# Side-chain swaps in a nanobody against LigA

The target was the LigA protein from Kutzneria, possibly a single domain of it: MTGSHLTVDVAHHGRAAIVRLAGEIGLRTVGHLRSALLKCLADEPSGVVVELDGTTVGAPIALGAFGTLARRAAEWPGVLVALAVSDGTVRDLLRRTALDEAVPTFSTVAEAVRALGTMPERQHAVMELPAEIASAARARRFVNDTCEGWNVDGLCEDACLVASELVENAVHHARSQALLRLDLSRGILTISVRDDAPAPPRRHTVGTAPTGGRGMYIVDVIARAWGYAPTWAGGKVVWAVLSDGA

The starting nanobody, numbered sequentially along its chain like the target, was: QVQLVESGGGLVQTGDSLRLSCAASGRTFSIDQMGWFRQAPGKERELVAAISLFDGSPYYADFAKGRFTISRDNAKNMLYLRMSSLKPEDTAVYYCAASDWFRSPGKAEGYDYWGQGTQVTVSS

A model of the two together, with the target as the first chain:
Amino acid sequence: MTGSHLTVDVAHHGRAAIVRLAGEIGLRTVGHLRSALLKCLADEPSGVVVELDGTTVGAPIALGAFGTLARRAAEWPGVLVALAVSDGTVRDLLRRTALDEAVPTFSTVAEAVRALGTMPERQHAVMELPAEIASAARARRFVNDTCEGWNVDGLCEDACLVASELVENAVHHARSQALLRLDLSRGILTISVRDDAPAPPRRHTVGTAPTGGRGMYIVDVIARAWGYAPTWAGGKVVWAVLSDGA
Amino acid sequence: QVQLVESGGGLVQTGDSLRLSCAASGRTFSIDQMGWFRQAPGKERELVAAISLFDGSPYYADFAKGRFTISRDNAKNMLYLRMSSLKPEDTAVYYCAASDWFRSPGKAEGYDYWGQGTQVTVSS
Repeated sequence: MTGSHLTVDVAHHGRAAIVRLAGEIGLRTVGHLRSALLKCLADEPSGVVVELDGTTVGAPIALGAFGTLARRAAEWPGVLVALAVSDGTVRDLLRRTALDEAVPTFSTVAEAVRALGTMPERQHAVMELPAEIASAARARRFVNDTCEGWNVDGLCEDACLVASELVENAVHHARSQALLRLDLSRGILTISVRDDAPAPPRRHTVGTAPTGGRGMYIVDVIARAWGYAPTWAGGKVVWAVLSDGA
Repeated sequence: QVQLVESGGGLVQTGDSLRLSCAASGRTFSIDQMGWFRQAPGKERELVAAISLFDGSPYYADFAKGRFTISRDNAKNMLYLRMSSLKPEDTAVYYCAASDWFRSPGKAEGYDYWGQGTQVTVSS
């Protein structure tokens, strides 16, 4: 491994993403690695397995990207990340940095996939929305019906407000069609909107939006957490997490 | 892993301007957002301003709009907060914060790394 080069190949086992890395993990490649891993999360897989057997580690500090991935994945889309790596230098580095205590680590992809298969059941619902003014209202109806069907009426009002703002951002400001997704697991409702625009969701201040809208301020107030991630298609996913309590 | 060091605080008069700086070091390649928070005695830490490191988009608390400007020098790994028209209510310890990815910019819980803070005191 003489050059600073890292290739990322993504395959699937069911809905789980299998990310095969080949080349050097170091300071010159960690940006590429981080971007690729975030894009995998944006596809909302049921879990992520990162296979490291084809890698060398040029800078151990870059391994921190996997801990970051696991924390981000746990918050949204609420899934586990596992590492697959046979015994050797890379496995020893994971142990010495205690990363294998932060991220479940297995000797093979098959073992990692089996471990991911023990995840709690998730419910999801998806709606495609055109780049039209009416799409926010359609989103609110979809969210209301979904919350009723899932017996999470206590989250419904907030979910409708959040979904409306996320869809309006995609349709109105990004001028994009939107894919709205709801997921429920263990009382945690996540709302995500995928669009074709790479730019982050627009910041709004009170009184600056044409509709008098509150923009992402409403999402920031209501959601337990929210953020965005780039997609492989060149667009983005904007996500929000809601839960009872606090 | 990421260290943040604030500077530029001090004692100023009502109506004055002040520029805070934050130097970031360590594993800075993973940072997607940075922000300034403040905490007055007996109060909770509150957002002043945040900025996305992807496109430089700022996010301001209501009290900061029109008076404060957040900015970043990517080449120097520096974050700045220019504060103008300072009021006694702005007296607080100001903290630089950063997170590994853009998340909940208005909430302290959205940030993974914190500086030690710099005192700003605005006298009447």

All structures here were predicted, and every binding outcome was computed from them rather than measured.

## Proline in place of Phe102, glycine in place of Ser104

Putting proline in place of Phe102 and glycine in place of Ser104, both in the binder's CDR3, was predicted to leave binding about the same. Phe102 had rested on the target's Trp226–Tyr228 strand. Proline touched target Leu38 and Tyr228 and made a backbone hydrogen bond with the latter. Glycine kept the backbone pairing with target Trp226 but lacked serine's additional bond. Gains and losses may have cancelled, and the starting design remained the current lead.

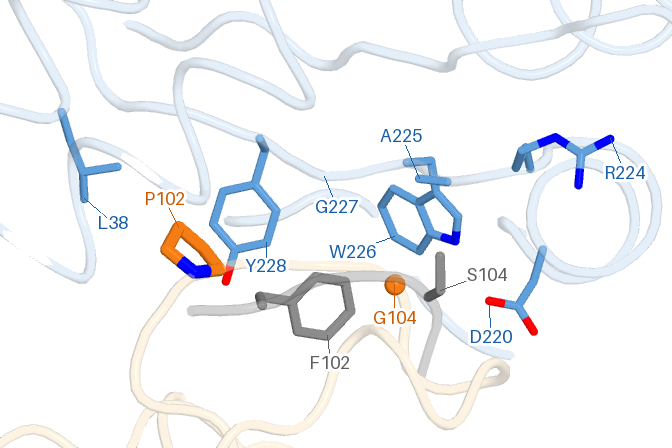
Proline in place of Phe102 and glycine in place of Ser104 near target Leu38, Trp226 and Tyr228, with old side chains gray, new ones orange and target residues blue. Dashes in these pictures mark polar contacts in a single prediction; some don't hold up in repeat predictions, and the text doesn't count them.

## Methionine in place of Arg103

When the binder was given methionine in place of Arg103, it was expected to bind less strongly. This CDR3 arginine had formed a salt bridge with Glu75 on a target helix, which neutral methionine could not do. That loss may have mattered in this background, but the mutant could not be placed reliably, and it was dropped.

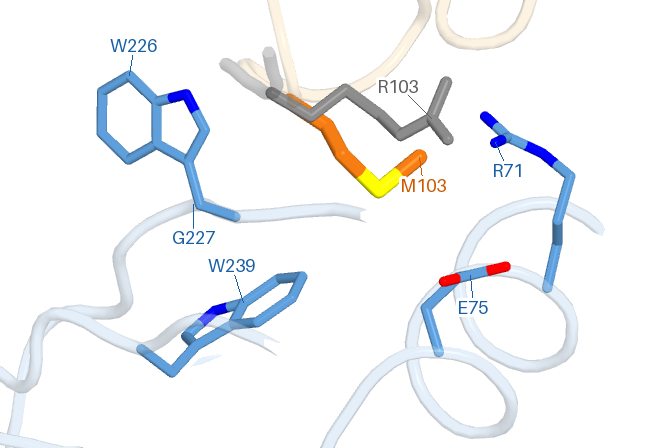
Methionine in place of Arg103, with target Glu75, Trp226 and Trp239.

## Glutamine in place of Asp100

The mutant with glutamine in place of Asp100 bound far worse in the prediction. From CDR3, the aspartate had hydrogen-bonded to target Thr68 and paired with target Arg71, while its backbone bonded to target Arg34. No trustworthy complex emerged. Longer, uncharged glutamine perhaps fitted this basic, helical patch poorly, and Asp100 stayed.

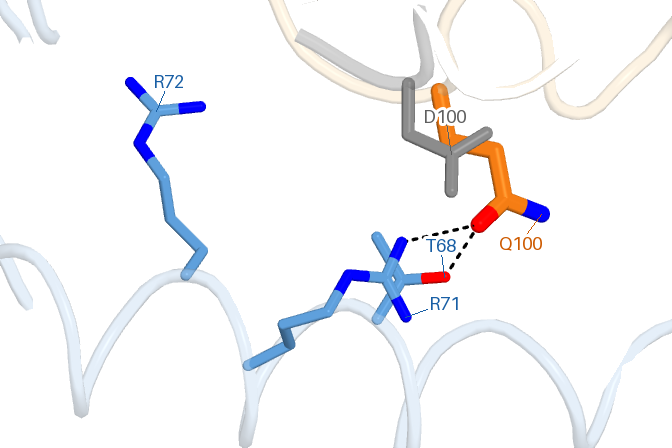
Glutamine in place of Asp100, with target Thr68, Arg71 and Arg72.

## Glutamate in place of Gln33, isoleucine in place of Ser52

Compared with the current lead, the mutant with glutamate in place of Gln33 and isoleucine in place of Ser52 ranked far lower for predicted binding. Gln33, in CDR1, had no consistent partner, whereas Ser52, in CDR2, had hydrogen-bonded to target Tyr228. Isoleucine lacks a hydroxyl for that bond, but the mutant's position was uncertain and either swap could have been responsible. Both were discarded.

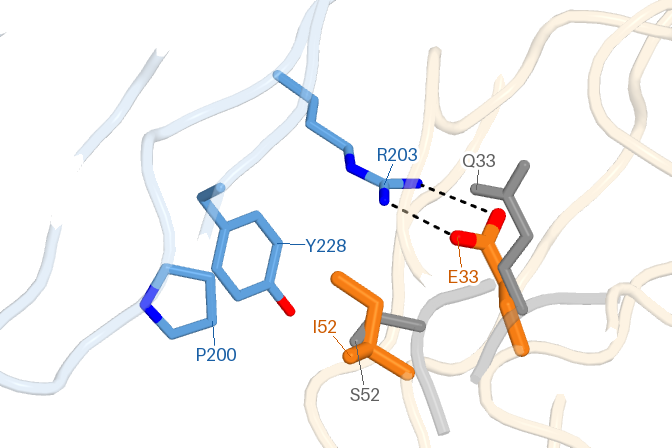
Glutamate in place of Gln33 and isoleucine in place of Ser52, with target Pro200, Arg203 and Tyr228.

## Tryptophan in place of Asp55

Introducing tryptophan in place of Asp55 made little difference to predicted binding. The CDR2 aspartate had leaned on Pro200 in a target loop, while tryptophan lay against target Pro201 and Tyr228. Aromatic rings stack well on such residues, but this one apparently just traded one contact surface for another. The current lead was unchanged.

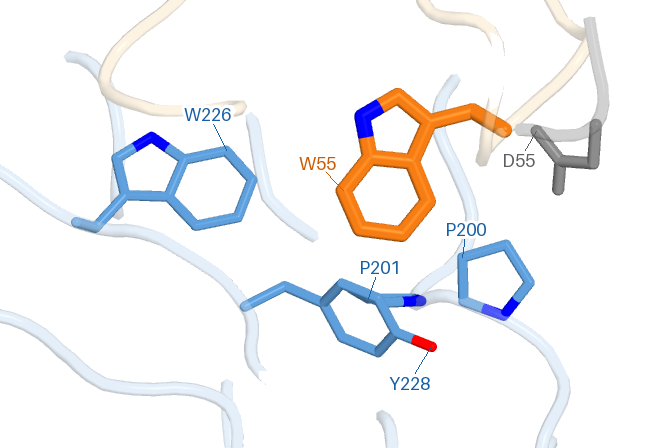
Tryptophan in place of Asp55, with target Pro200, Pro201 and Tyr228.

## Tyrosine in place of Asp55, histidine in place of Gly106

Edited to carry tyrosine in place of Asp55 and histidine in place of Gly106, the binder was expected to bind far less strongly. The model could not settle on a complex. Asp55 had touched target Pro200, and the backbone of Gly106, in CDR3, had hydrogen-bonded to target Asp220. Since position 55 had accepted tryptophan, crowding at 106 seemed the likelier cause, though this was not isolated. Neither swap was kept.

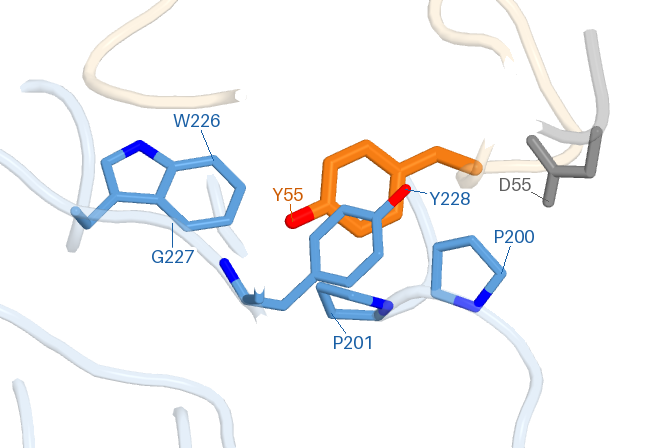
Tyrosine in place of Asp55, overlaid on the earlier design's pose, with target Pro200, Pro201 and Tyr228.

## Leucine in place of Ser104, tyrosine in place of Lys107

The mutant with leucine in place of Ser104 and tyrosine in place of Lys107 was modelled as a far poorer binder. Ser104 had bonded to the backbone of target Trp226, and Lys107 to that of target Ala223. Bulkier side chains may have disrupted this close approach of CDR3 to the target's main chain. With no dependable structure, the two effects could not be separated, and the pair was set aside.

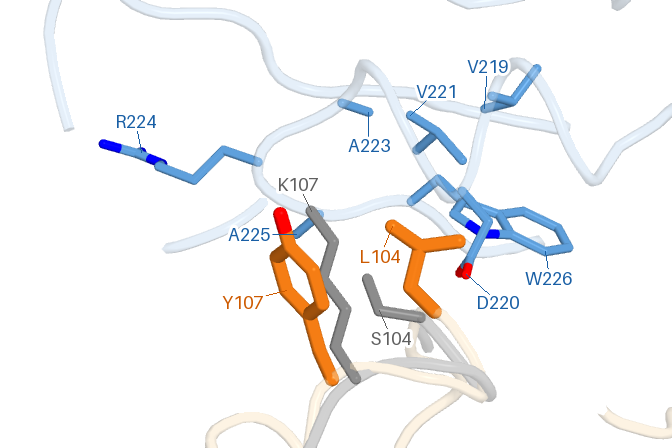
Leucine in place of Ser104 and tyrosine in place of Lys107, overlaid on the earlier design's pose, with target Asp220, Ala223 and Trp226.

## Glutamate in place of Lys107

Against the current lead, the mutant with glutamate in place of Lys107 ranked far lower for computed binding. Its placement was unresolved, but chemistry suggested a reason. Lysine's partner, target Ala223, lay just past the end of a helix, where exposed carbonyls favor a positive hydrogen-bond donor. Glutamate offered the opposite charge, with target Asp220 also nearby. Lysine was retained.

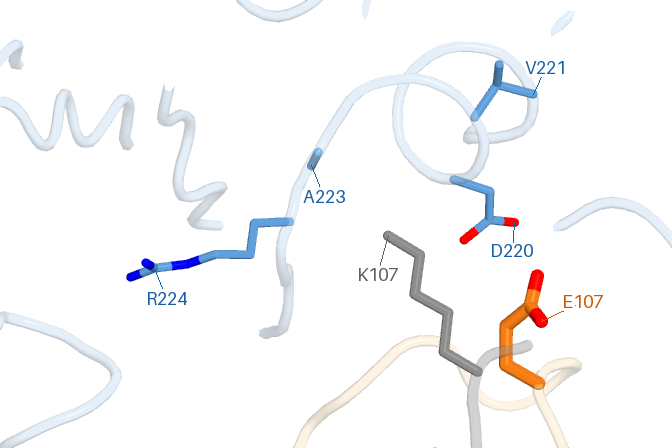
Glutamate in place of Lys107, with target Asp220, Val221, Ala223 and Arg224.

## Asparagine in place of Arg103, tyrosine in place of Ser104

Placing asparagine in place of Arg103 together with tyrosine in place of Ser104 was predicted to weaken binding greatly. Asparagine could not reproduce the salt bridge to target Glu75, and tyrosine put a large ring where serine had bonded to target Trp226. Either might have unsettled CDR3, but no credible binding arrangement was found. The starting design continued as the current lead.

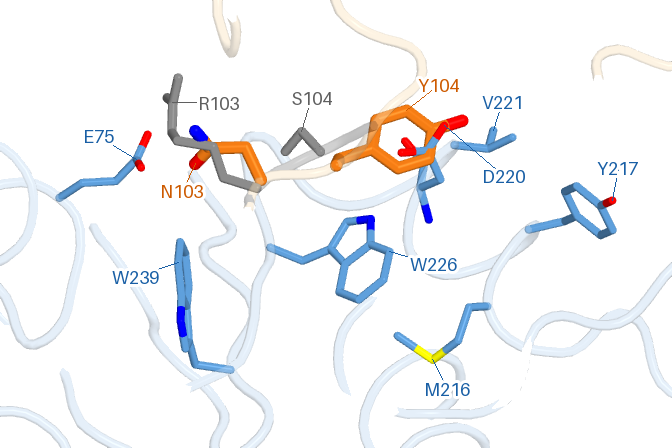
Asparagine in place of Arg103 and tyrosine in place of Ser104, overlaid on the earlier design's pose, with target Glu75, Asp220 and Trp226.

## Tryptophan in place of Tyr59

Once given tryptophan in place of Tyr59, the binder was expected to bind more strongly. The CDR2 tyrosine had lain against target Arg203 and Tyr217. Tryptophan kept those partners and also reached target Met216, Asp220 and Trp226. Its broader ring probably filled the space between the target's helix and strand more completely. This mutant became the current lead.

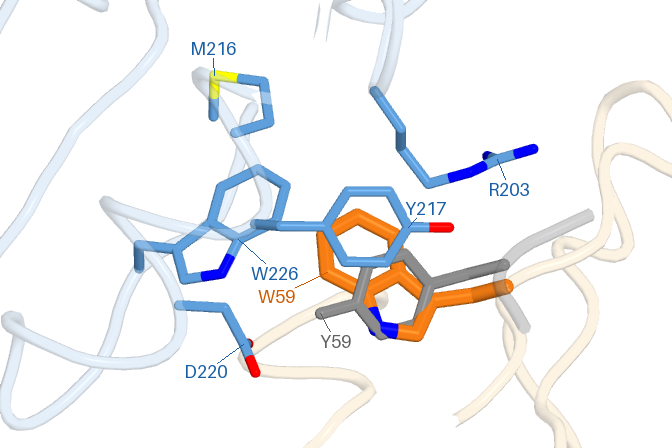
Tryptophan in place of Tyr59, with target Arg203, Met216, Tyr217, Asp220 and Trp226.

## Arginine in place of Trp59, lysine in place of Gly106

The mutant with arginine in place of Trp59 and lysine in place of Gly106 bound far worse by prediction, and its docking was uncertain. Arginine removed the ring seated against target Met216, Tyr217 and Trp226 and could have been repelled by target Arg203. Lysine added bulk where glycine's backbone had met target Asp220. Either could explain the result, and neither went forward.

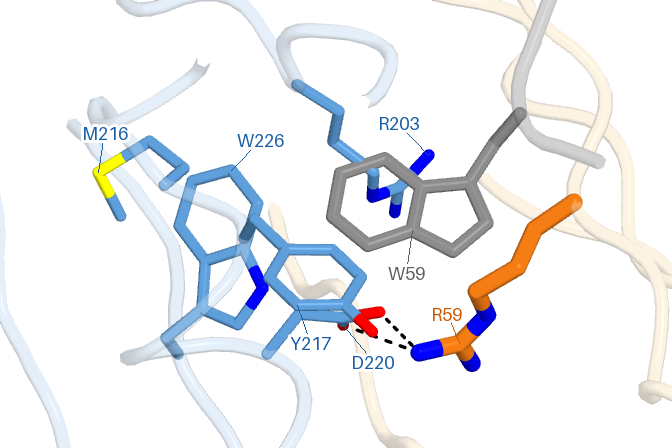
Arginine in place of Trp59, with target Arg203, Met216, Tyr217 and Trp226.

## Phenylalanine in place of Trp101, arginine in place of Glu109

Set beside the current lead, the mutant with phenylalanine in place of Trp101 and arginine in place of Glu109, both in CDR3, ranked higher for predicted binding. Phenylalanine kept tryptophan's contacts with target Leu38, Thr68 and Arg72 and added target Arg34. Arg109 only grazed target Ala223 and Arg224, where glutamate had had no regular partner.

Target Arg72 also lost its salt bridge with binder Asp112 and its like-charge contact with binder Arg103. A better ring fit or less repulsion may have helped, but neither swap could be credited alone. Both entered the current lead.

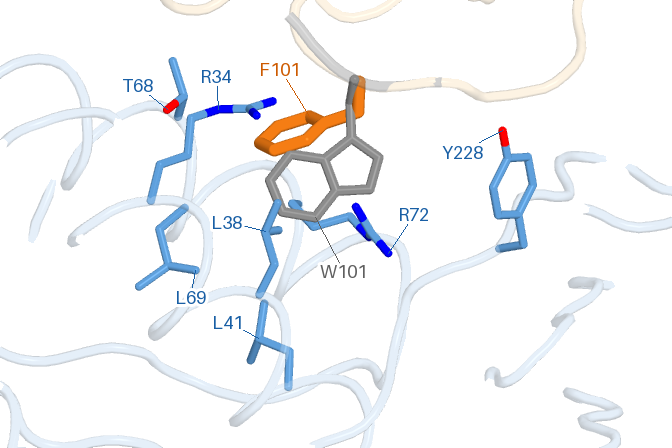
Phenylalanine in place of Trp101, with target Arg34, Leu38, Thr68 and Arg72.

## Isoleucine in place of Phe101

Using isoleucine in place of Phe101 was predicted to make binding much weaker. Isoleucine touched only target Arg71 and Arg72, giving up target Arg34, Leu38 and Thr68, and neighboring binder Asp100 lost its backbone bond to Arg34. Both aromatics had reached Leu38, so a short, branched side chain apparently could not span this site between helices. Phenylalanine stayed.

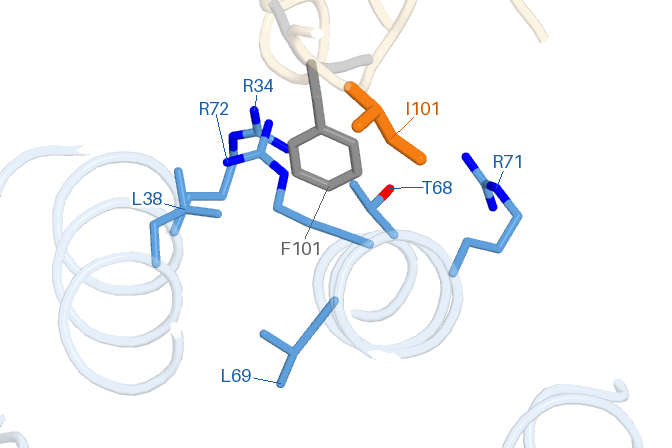
Isoleucine in place of Phe101, with target Arg34, Leu38, Thr68, Arg71 and Arg72.

## Leucine in place of Ser30

With leucine in place of Ser30 in CDR1, the binder was expected to bind about as strongly as before. Serine's backbone had hydrogen-bonded to target Arg34, whereas leucine rested on Gly64 and Ala65 of a target helix. The small nonpolar contact may simply have offset the missing bond. The swap was not adopted.

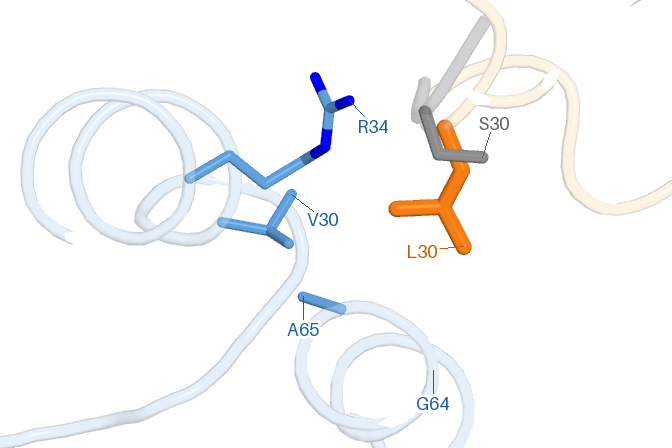
Leucine in place of Ser30, with target Arg34, Gly64 and Ala65.

## Methionine in place of Arg103, alongside Trp59, Phe101 and Arg109

The mutant with methionine in place of Arg103, now built on the current lead, bound better in the prediction. Methionine exchanged the salt bridge to target Glu75 for packing against Glu75, Ala225 and Trp239. In CDR1, binder Arg27 gained contacts with target Ile61 and Gly64, and Ser30 with target Arg34. Binder Asp100 lost its salt bridge to target Arg71.

The same swap had fared worse in the starting design. Perhaps the intervening swaps steadied the complex enough for nonpolar packing to outweigh the charge pair, though the contacts did not establish this. The mutant became the current lead.

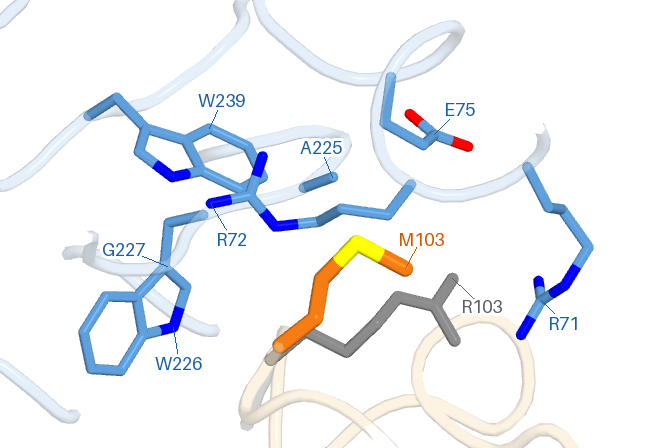
Methionine in place of Arg103, with target Glu75, Ala225 and Trp239.

## Isoleucine in place of Phe54

Measured in the model against the current lead, the mutant with isoleucine in place of Phe54 ranked higher for predicted binding. This CDR2 position shifted its contact from Pro200 in a target loop to Tyr228 on the target strand. The compact side chain may have sat more snugly against that ring, although the contacts alone did not explain the gain. The swap was carried forward.

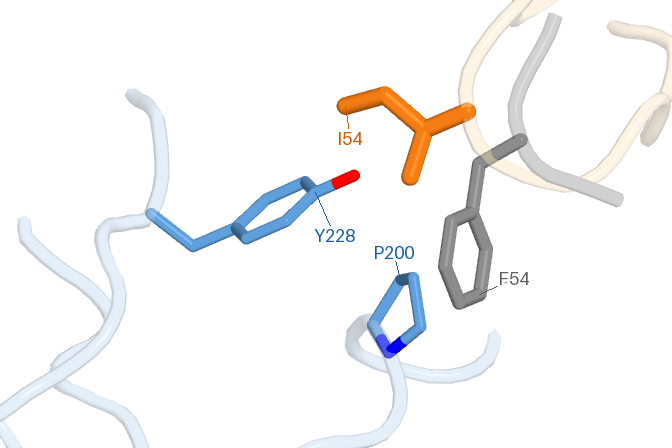
Isoleucine in place of Phe54, with target Pro200 and Tyr228.

## Threonine in place of Ser104

Substituting threonine in place of Ser104 was predicted to weaken binding. Threonine kept the backbone pairing with target Trp226 and pressed against Ala225 and Trp226, but lost serine's additional hydrogen bond. Binder Asp100 also lost its bond to target Thr68, and binder Arg27 its contact with target Gly64. Since glycine had been tolerated in a double mutant, the extra methyl group probably crowded a tight spot. Serine was kept.

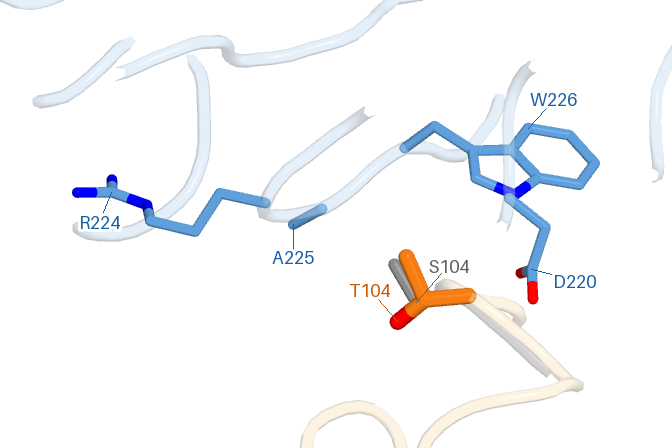
Threonine in place of Ser104, with target Ala225 and Trp226.

## What this target wants from a binder

The best design carried Ile54, Trp59, Phe101, Met103 and Arg109. It had a confidently modelled interface and was predicted to bind far better than the starting nanobody.

Its sequence was: QVQLVESGGGLVQTGDSLRLSCAASGRTFSIDQMGWFRQAPGKERELVAAISLIDGSPWYADFAKGRFTISRDNAKNMLYLRMSSLKPEDTAVYYCAASDFFMSPGKARGYDYWGQGTQVTVSS

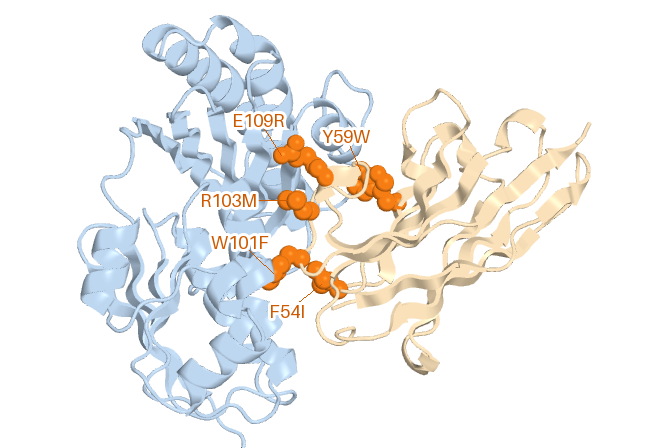
The final complex, with the target pale blue, the binder pale orange and side chains that differ from the start as orange spheres.

The predictions favored a CDR3 that bridged the target's helices and the strand around its Trp226. On the helical side, binder position 100 did better as aspartate than glutamine, and 101 needed an aromatic ring reaching target Leu38. Along the strand, they favored a small, unbranched residue at binder position 104, and lysine at 107 to meet the target backbone near Ala223. Binder Gly106 seemed best left alone, though it was only changed in pairs.

Methionine at binder position 103 was favored only in the later background. In the final model, binder Arg109 paired with target Glu75, perhaps taking over the role of Arg103. In CDR2, the predictions favored tryptophan at 59 against target Met216, Tyr217 and Trp226, and isoleucine at 54 against target Tyr228. Binder positions 30 and 55 accepted larger side chains without benefit.

The predictions argued against negative charge at binder position 107, a short branched side chain at 101 and added bulk at 104. They also cautioned against assuming that a swap would behave the same way once other positions had changed.